# Side-chain replacements in a minibinder against a DsbA family protein

This site on a DsbA family protein from *Streptomyces indiaensis* poses a problem of mixed chemistry. Its largely helical surface sets hydrophobic side chains among many acidic and some basic ones, so covering it means displacing water from oily and charged groups alike.

Target sequence: MSDSSSDRSTAPAPAPALEVWCDLQCPDCRTALDDLRALRARYGERLEVRLRHFPLEKNKHAFAAAQAAEEAWEQGRGWPYVEALLGRVEELGRRGEPFLVELARELDLDAEEFDTALIDGRHILFVDADQAEGKAIGVTGTPTYVIGGERLDGGKSQEGLRERIEGIADRLLAGQQEH

Starting binder, 74 residues: MDERERWKEAYAAFNRELKRRVEELGIPLPKALGSYGKQKERFKAALEELLERLKARSDDEDLIARFEDYIAAF

A model of the two together, with the target as the first chain:
């Protein structure tokens, strides 16, 4: 009777993921963008970079901003929208939720669909589930990074943070090459 | 596509259908549904109010049952 053990050794493992837990009204998450760009450039498809929503209660417009980001993802422009929003985070604080729709218009997104999406609740459960998971794994501030099961606080110490993330990513990728 | 993406697609299609039917029936929306960024509990309560308005104007049992299922997810 033939042994099928060799079939298990040929399946590729999924790419490791770097999750960044962000509040989109938080200026510290703006700082994270440079590191995320550098990590995406270095690893390409070998490291999946995911935005995870963690709207903080103190940031009154953050839950709406997270929903707006999900609508931008639905329209295929998630990262451009998030980058533009975080680059103008003071305007969100000052102008409120109407700014989210105007930003979509400035980026040539479907602003009418954006306006509808912020009202009809289509993204509420996605954002709520992210927030609940963040709480369950111990996220208390933003940005917070998770990679390889390790949680790294970005708001307290950002010196050497990218190098630490790269070290973890490199170890995970090396482990995948062993099978 | 992960389960969260599939869930969003299914809910997007239902939301479009619901919006169309609410407009066809001339149902006024609860004021709470006209504001951005509602948290889950407030949104659920507003949907329950809309469901009661729909039931008052329609006997479409399939739509009502699907709307009840939609609300239950929140």
């Amino acid at each position: 009777m033939s042994d099928s053990s060799s079939d298990r050794s040929t399946a590729p493992a999924p790419a490791p993921a770097l999750e960044v837990w962000c509040d989109l009204q938080c200026p510290d998450c703006r700082t994270a963008l440079d590191d995320l760009r550098a990590l995406r450039a270095r690893y390409g498809e070998r490291l999946e970079v995911r935005l995870r929503h963690f709207p903080l209660e103190k940031n009154k417009h953050a839950f709406a901003a997270a929903q707006a980001a999900e609508e931008a993802w639905e329209q295929g422009r998630g990262w451009p929208y998030v980058e533009a929003l975080l680059g103008r985070v003071e305007e969100l604080g000052r102008r409120g939720e109407p700014f989210l729709v105007e930003l979509a218009r400035e980026l040539d997104l479907d602003a009418e669909e954006f306006d509808t999406a912020l009202i009809d609740g289509r993204h509420i459960l996605f954002v709520d589930a992210d927030q609940a998971e963040g709480k369950a794994i111990g996220v208390t501030g933003t940005p917070t990074y998770v990679i390889g099961g390790e949680r790294l606080d970005g708001g307290k110490s950002q010196e050497g943070l990218r190098e630490r993330i790269e070290g973890i990513a490199d170890r995970l990728l090396a482990g995948q090459q062993e099978h | 596509m992960d389960e969260r993406e599939r869930w969003k697609e299914a809910y997007a299609a239902f939301n479009r259908e619901l919006k169309r039917r609410v407009e066809e029936l001339g149902i006024p929306l609860p004021k709470a549904l006209g504001s951005y960024g509602k948290q889950k509990e407030r949104f659920k309560a507003a949907l329950e109010e809309l469901l009661e308005r729909l039931k008052a104007r329609s006997d479409d049992e399939d739509l009502i049952a699907r709307f009840e299922d939609y609300i239950a997810a929140f």

All structures and binding effects described here are computed, not measured. Each candidate is made from and compared with the template, the best design so far. Residues belong to the binder unless identified as the target's.

## 1. Lys38Glu, Ala73Gly

The Lys38Glu/Ala73Gly candidate shows a predicted loss in affinity. In the template, Lys38 in helix 2 hydrogen-bonds to the backbone of target Ile119, and Ala73 in helix 3 grazes target Leu125. The candidate cannot be placed reliably, leaving its contacts unknown.

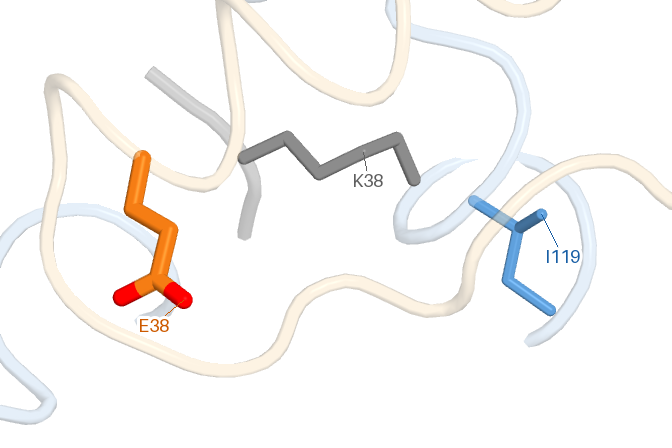
Lys38Glu overlaid on the template pose near target Ile119, with the old side chain gray, the new orange and the target blue. Here and below, any dashes link polar atoms that lie close in one sampled model; only those that persist from model to model count as bonds in the text.

## 2. Glu5Ile, Phe43Leu, Tyr70Ser

The computed outcome of Glu5Ile, Phe43Leu and Tyr70Ser is a loss of binding. Phe43 in helix 2 rests against target Asp120, Gly121 and Ile124, while Tyr70 has no stable partner. Removing Glu5 could relieve repulsion from target Glu74, yet no dependable complex emerges.

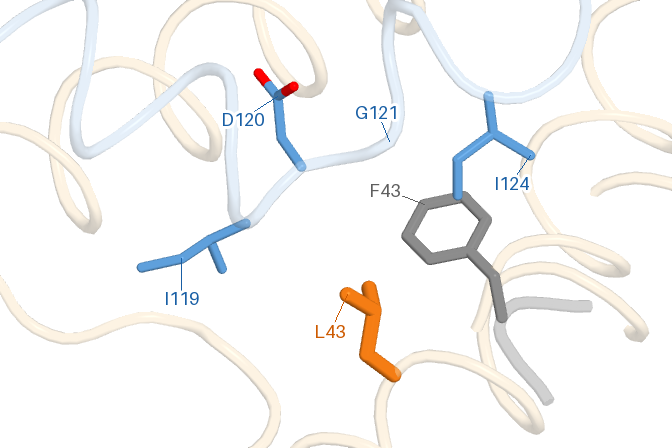
Phe43Leu overlaid near target Asp120, Gly121 and Ile124.

## 3. Trp7Phe, Tyr36Gln, Gly37Glu

The sequence containing Trp7Phe, Tyr36Gln and Gly37Glu is predicted to bind more loosely. In the template, Trp7 meets target Leu125, Tyr36 hydrogen-bonds to target Asp115 amid broad packing, and Gly37 makes a backbone hydrogen bond with target Leu118. The new arrangement is uncertain, and no single replacement can be blamed.

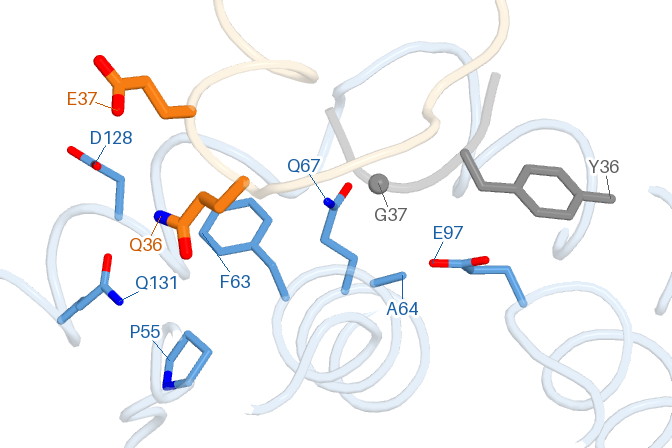
Tyr36Gln and Gly37Glu overlaid near target Phe63, Glu97 and Asp128.

## 4. Phe43Leu

Following Phe43Leu alone, the binder is expected to bind less tightly. Its position becomes uncertain, but shorter, branched leucine may fail to reproduce the ring's fit against target Gly121 and Ile124. Hydrophobicity alone appears insufficient here.

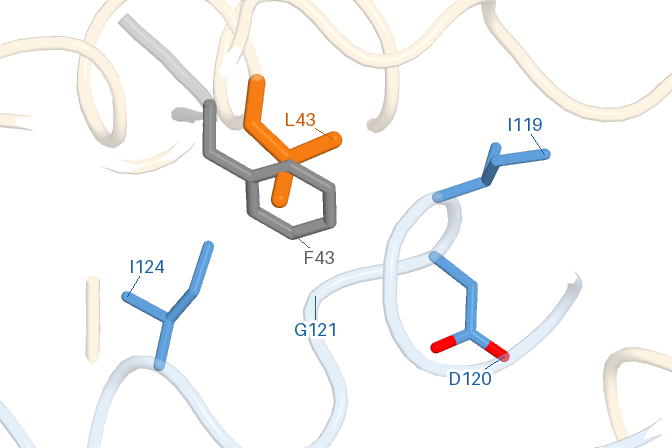
Phe43Leu beside target Asp120, Gly121 and Ile124.

## 5. Asn15Gly, Gly37Ala, Ala73Leu

The Asn15Gly/Gly37Ala/Ala73Leu candidate loses modelled affinity. Asn15 and Ala73 only brush the target in the template. Glycine could loosen helix 1, or a methyl group at position 37 could disturb the backbone bond to target Leu118, but no reliable structure distinguishes these possibilities.

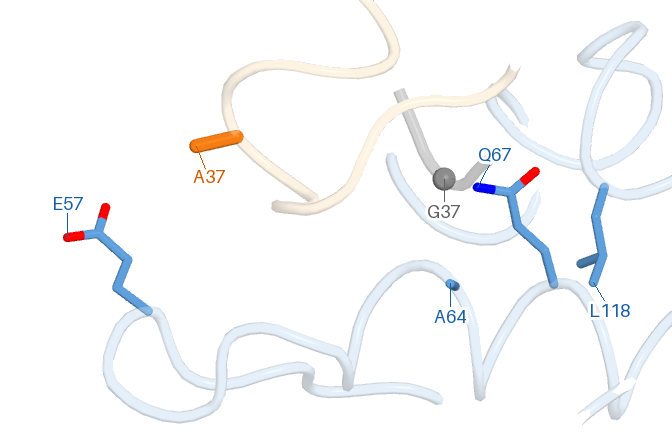
Gly37Ala overlaid near target Gln67 and Leu118.

## 6. Ala73Gly, Phe74Ala

The predicted result of Ala73Gly and Phe74Ala is weaker binding. The terminal Phe74 covers target Ile124 and Leu125, a patch that alanine is probably too small to shield, and glycine may fray the helix end. The candidate has no well-defined placement.

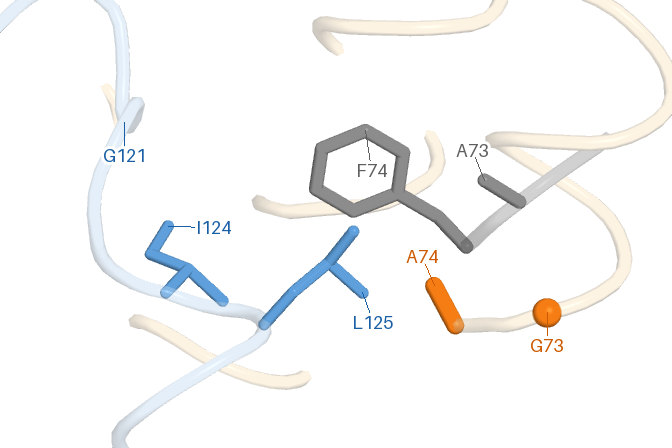
Phe74Ala and Ala73Gly beside target Ile124 and Leu125.

## 7. Ala12Thr, Phe43Met

The sequence containing Ala12Thr and Phe43Met is predicted to bind more tightly and becomes the template. Met43 keeps the packing against target Asp120, Gly121 and Ile124, perhaps because its flexible, unbranched chain fits where leucine does not. Thr12 grazes target Arg122, and Asn15 gains a hydrogen bond to the backbone of target Asp120. Either replacement could be responsible.

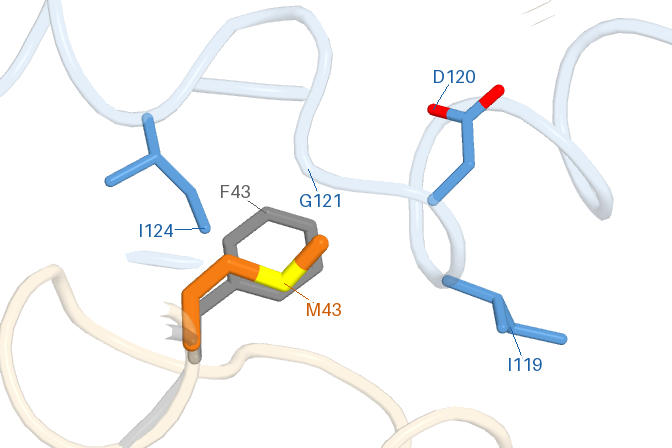
Phe43Met beside target Asp120, Gly121 and Ile124.

## 8. Leu29Phe

Following Leu29Phe, the binder is expected to bind far more tightly, and the replacement is carried forward. Leu29, in a loop, has no lasting contact, whereas Phe29 lies against target Asp120. Lys31 and Leu33 gain packing with target Ile119, and Trp7 with target Ala129, suggesting that the larger ring helps reseat the binder.

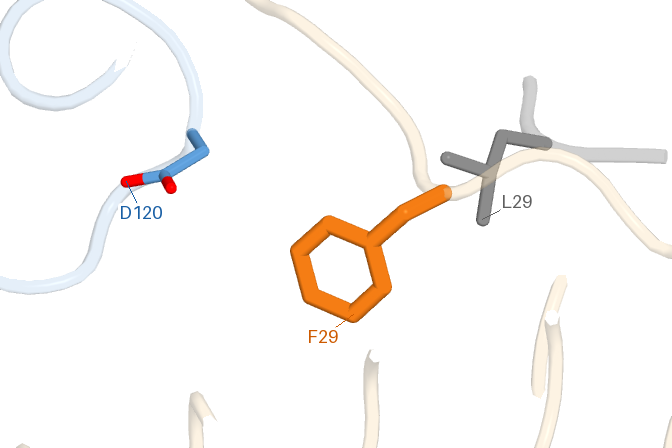
Leu29Phe beside target Asp120, with the old binder overlaid on the new pose.

## 9. Lys31Gln, Tyr36Trp

The Lys31Gln/Tyr36Trp candidate shows a computed loss in affinity. Gln31 preserves contact with target Ile119. In the current template, Tyr36 sits against target Pro55, Phe63 and Gln131 and hydrogen-bonds to target Asp128. Tryptophan extends that packing to target Glu57 but forfeits the bond, while Gln39 leaves target Phe63. Added bulk may compensate poorly for a polar contact.

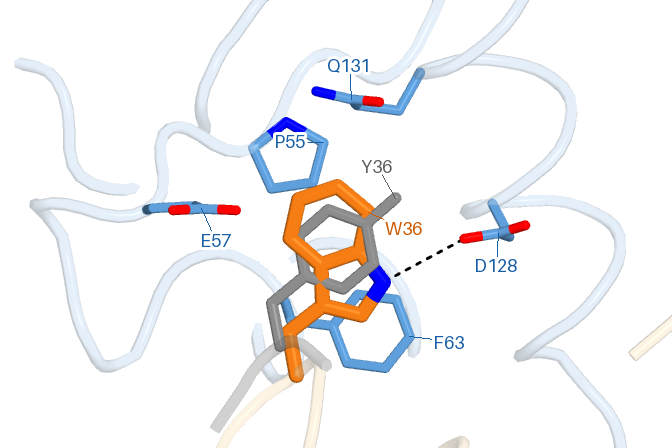
Tyr36Trp among target Pro55, Glu57, Phe63, Asp128 and Gln131.

## 10. Arg4Tyr, Asn15Gln, Arg16Glu

The predicted outcome of Arg4Tyr, Asn15Gln and Arg16Glu, all in helix 1, is a large loss of binding. Arg4 forms a salt bridge with target Asp130, hydrogen-bonds to the backbone of target Leu51 and lies along target Phe126; tyrosine merely skims this area. Gln15 retains asparagine's contacts, while Glu16 loses a faint contact with target Glu74. Losing Arg4 is the likeliest cause, though it is not isolated.

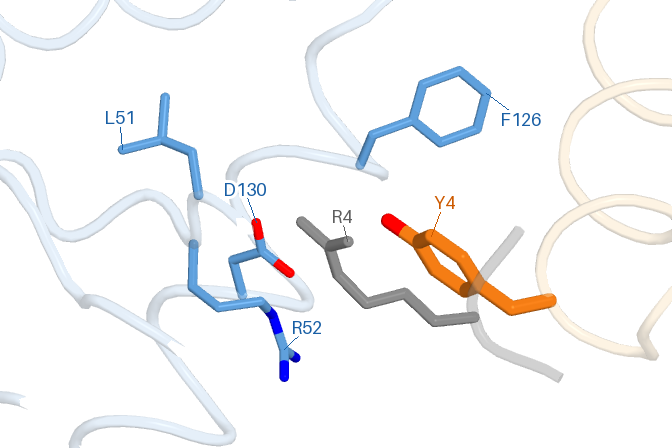
Arg4Tyr among target Leu51, Arg52, Phe126 and Asp130.

## 11. Lys8Tyr, Phe74Ile

The sequence containing Lys8Tyr and Phe74Ile is modelled as binding far more loosely. Tyr8 stays against target Phe126 but trades the salt bridge with target Glu70 for a hydrogen bond to target His123. Ile74 reaches target Leu125 but no longer Ile124. Both lost charge pairing and reduced coverage may contribute.

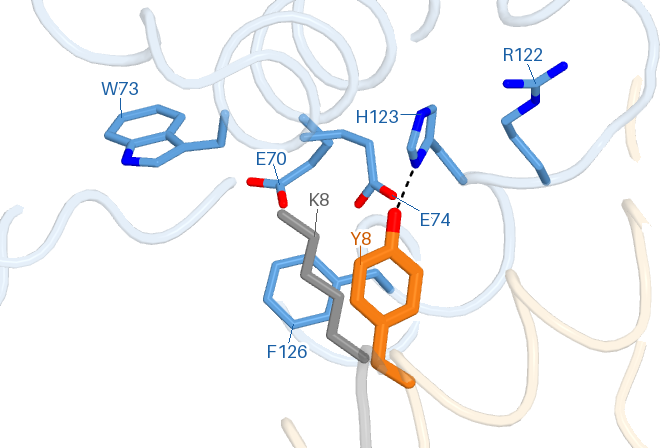
Lys8Tyr beside target Glu70, His123 and Phe126.

## 12. Val22Ala

Following Val22Ala, the binder is expected to bind about as tightly as the template, which is retained. Neither side chain at this helix 1 position steadily engages the target. Trp7 loses contact with target Ala129 at no evident cost.

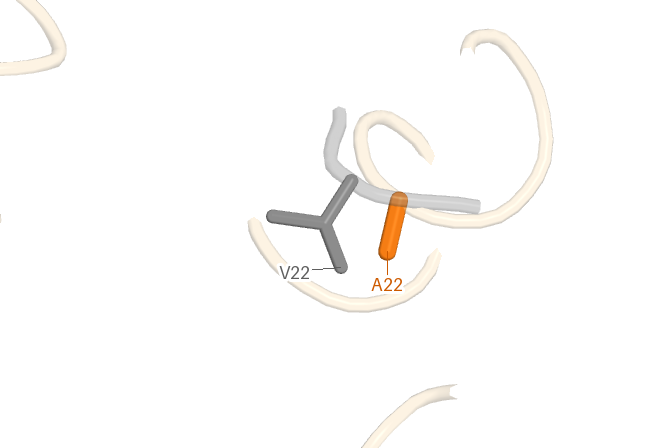
Val22Ala, with no target residue close enough to draw.

## 13. Trp7Lys, Tyr36Arg, Lys40Ile

The Trp7Lys/Tyr36Arg/Lys40Ile candidate gains predicted affinity and becomes the template. Arg36 forms a salt bridge with target Glu57 and a hydrogen bond with target Gln131, despite the positive target Lys135 nearby. Ile40 gives up lysine's salt bridge with target Asp128 but adds packing against target Phe63. Lys7 has no stable partner, and Arg16 gains a salt bridge with target Glu113.

Together these changes appear to outweigh contacts lost along target Leu118 to Asp120, although their individual contributions are unresolved.

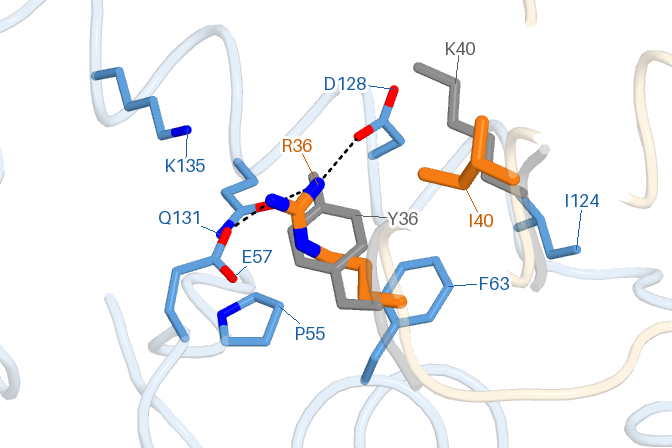
Tyr36Arg and Lys40Ile among target Glu57, Phe63, Asp128 and Gln131.

## 14. Asp2Asn

The computed outcome of Asp2Asn is no real change in binding, so Asp2 stays. Aspartate has no persistent contact and asparagine only brushes target Arg50, consistent with a peripheral position.

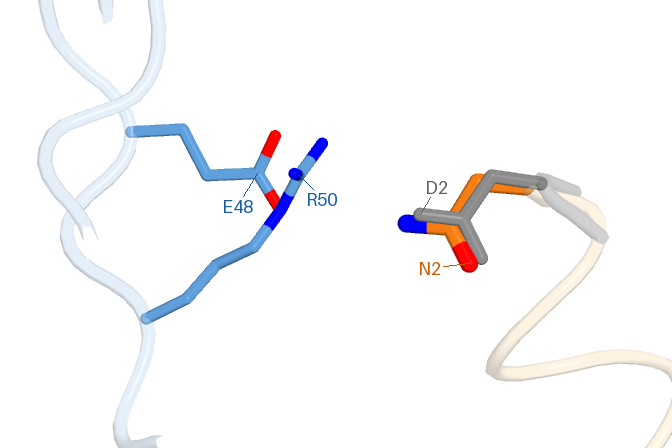
Asp2Asn near target Glu48 and Arg50.

## 15. Lys19Leu

The sequence containing Lys19Leu is predicted to bind far more loosely. Lys19 in helix 1 lies against target Asp120 and forms a salt bridge with it, whereas uncharged leucine does neither. Arg16 also loses its bridge to target Glu113, and Lys8 its hydrogen bond to the backbone of target Glu70. Lys19 therefore seems to help position the whole helix.

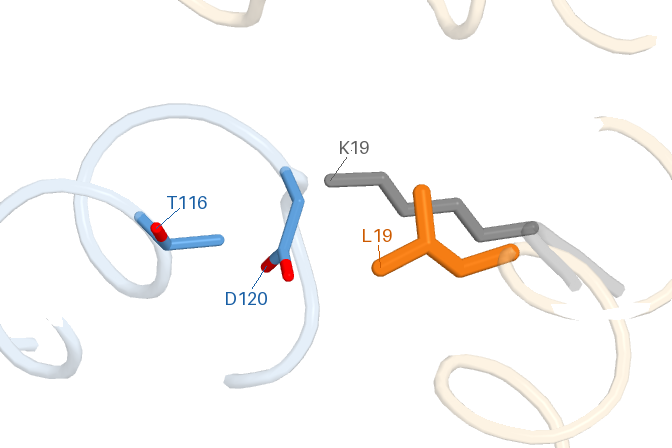
Lys19Leu beside target Thr116 and Asp120.

## 16. Tyr11Glu, Arg36Tyr, Gln39Asn

Following Tyr11Glu, Arg36Tyr and Gln39Asn, the binder is expected to bind much less tightly. With no trustworthy complex, explanations rest on the template. Glu11 would put a charge against hydrophobic target Leu125, Tyr36 cannot form a salt bridge with target Glu57, and the shorter Asn39 may miss the hydrogen bond to target Gln67.

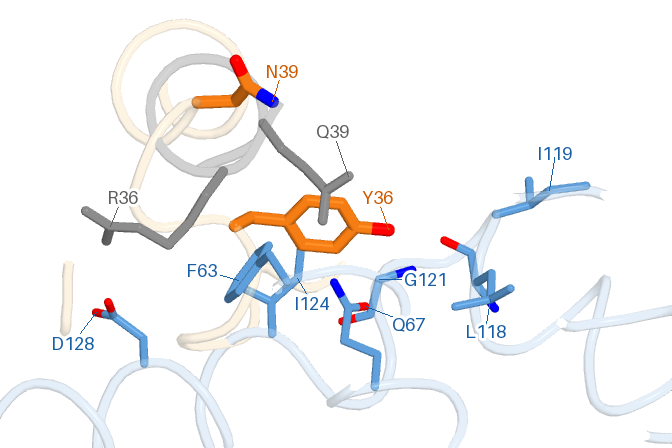
Arg36Tyr and Gln39Asn overlaid near target Phe63, Gln67 and Ile124.

## 17. Thr12Ala, Ser58Thr

The Thr12Ala/Ser58Thr candidate has essentially unchanged predicted affinity and is not carried forward. Ala12 still meets target Arg122 but lacks threonine's hydrogen bond to target Glu74, which thus appears dispensable. Loop position 58 has no steady contact in either form.

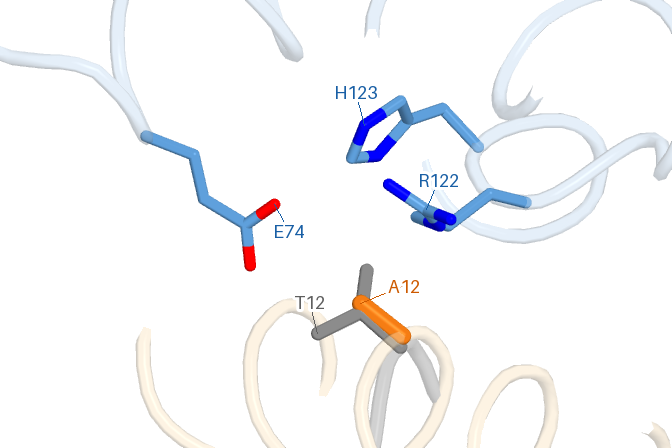
Thr12Ala beside target Glu74, Arg122 and His123.

## 18. Phe74Arg

The modelled outcome of Phe74Arg is a large loss of binding. Arginine gains a salt bridge with target Asp128 but abandons target Ile124 and Leu125, and Ala73 also loses contact with the latter. A new charge pair apparently cannot repay the lost hydrophobic packing.

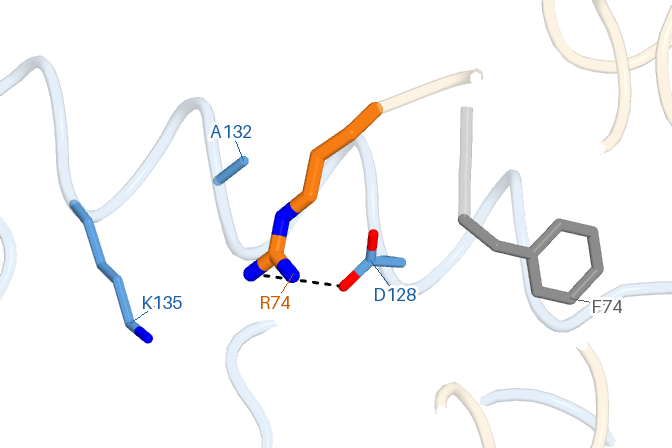
Phe74Arg near target Asp128, Ala132 and Lys135, with the old binder overlaid on the new pose.

## The final design and what the predictions favor

The best design is candidate 13, which carries Trp7Lys, Ala12Thr, Leu29Phe, Tyr36Arg, Lys40Ile and Phe43Met. It is predicted to bind far better than the starting binder, through a confidently modelled interface.

Final sequence: MDERERKKEAYTAFNRELKRRVEELGIPFPKALGSRGKQIERMKAALEELLERLKARSDDEDLIARFEDYIAAF

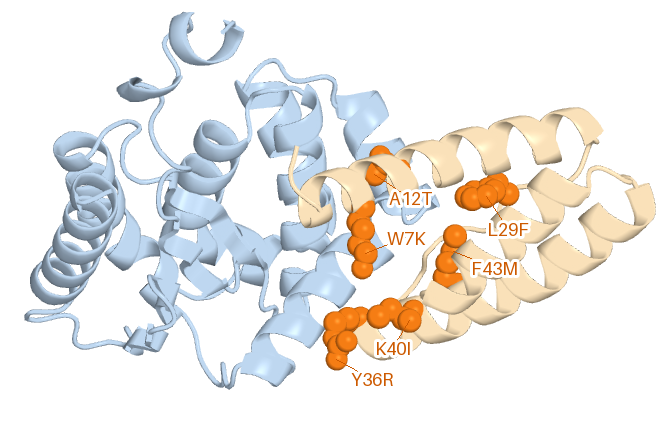
The final complex, with the target pale blue, the binder pale orange and the replaced side chains as orange spheres.

The predictions favor long, positive side chains facing the target's acids. The clearest case is Lys19 against target Asp120. Combined replacements also support Arg4, Lys8 and Arg36, which pair with target Asp130, Glu70 and Glu57, respectively.

For packing, they favor phenylalanine at position 29 against target Asp120 and at position 74 over target Ile124 and Leu125. Tyr11, Ile40 and flexible Met43 help cover that hydrophobic patch, although none is tested alone. Positions 2, 12, 22 and 58 tolerate the modest changes tried.

The predictions disfavor removing the paired positive charges, placing leucine at position 43, or exchanging the terminal ring for a smaller or charged side chain. Gly37 is also prudent to keep, since both candidates that replace it, alongside other residues, lose predicted affinity.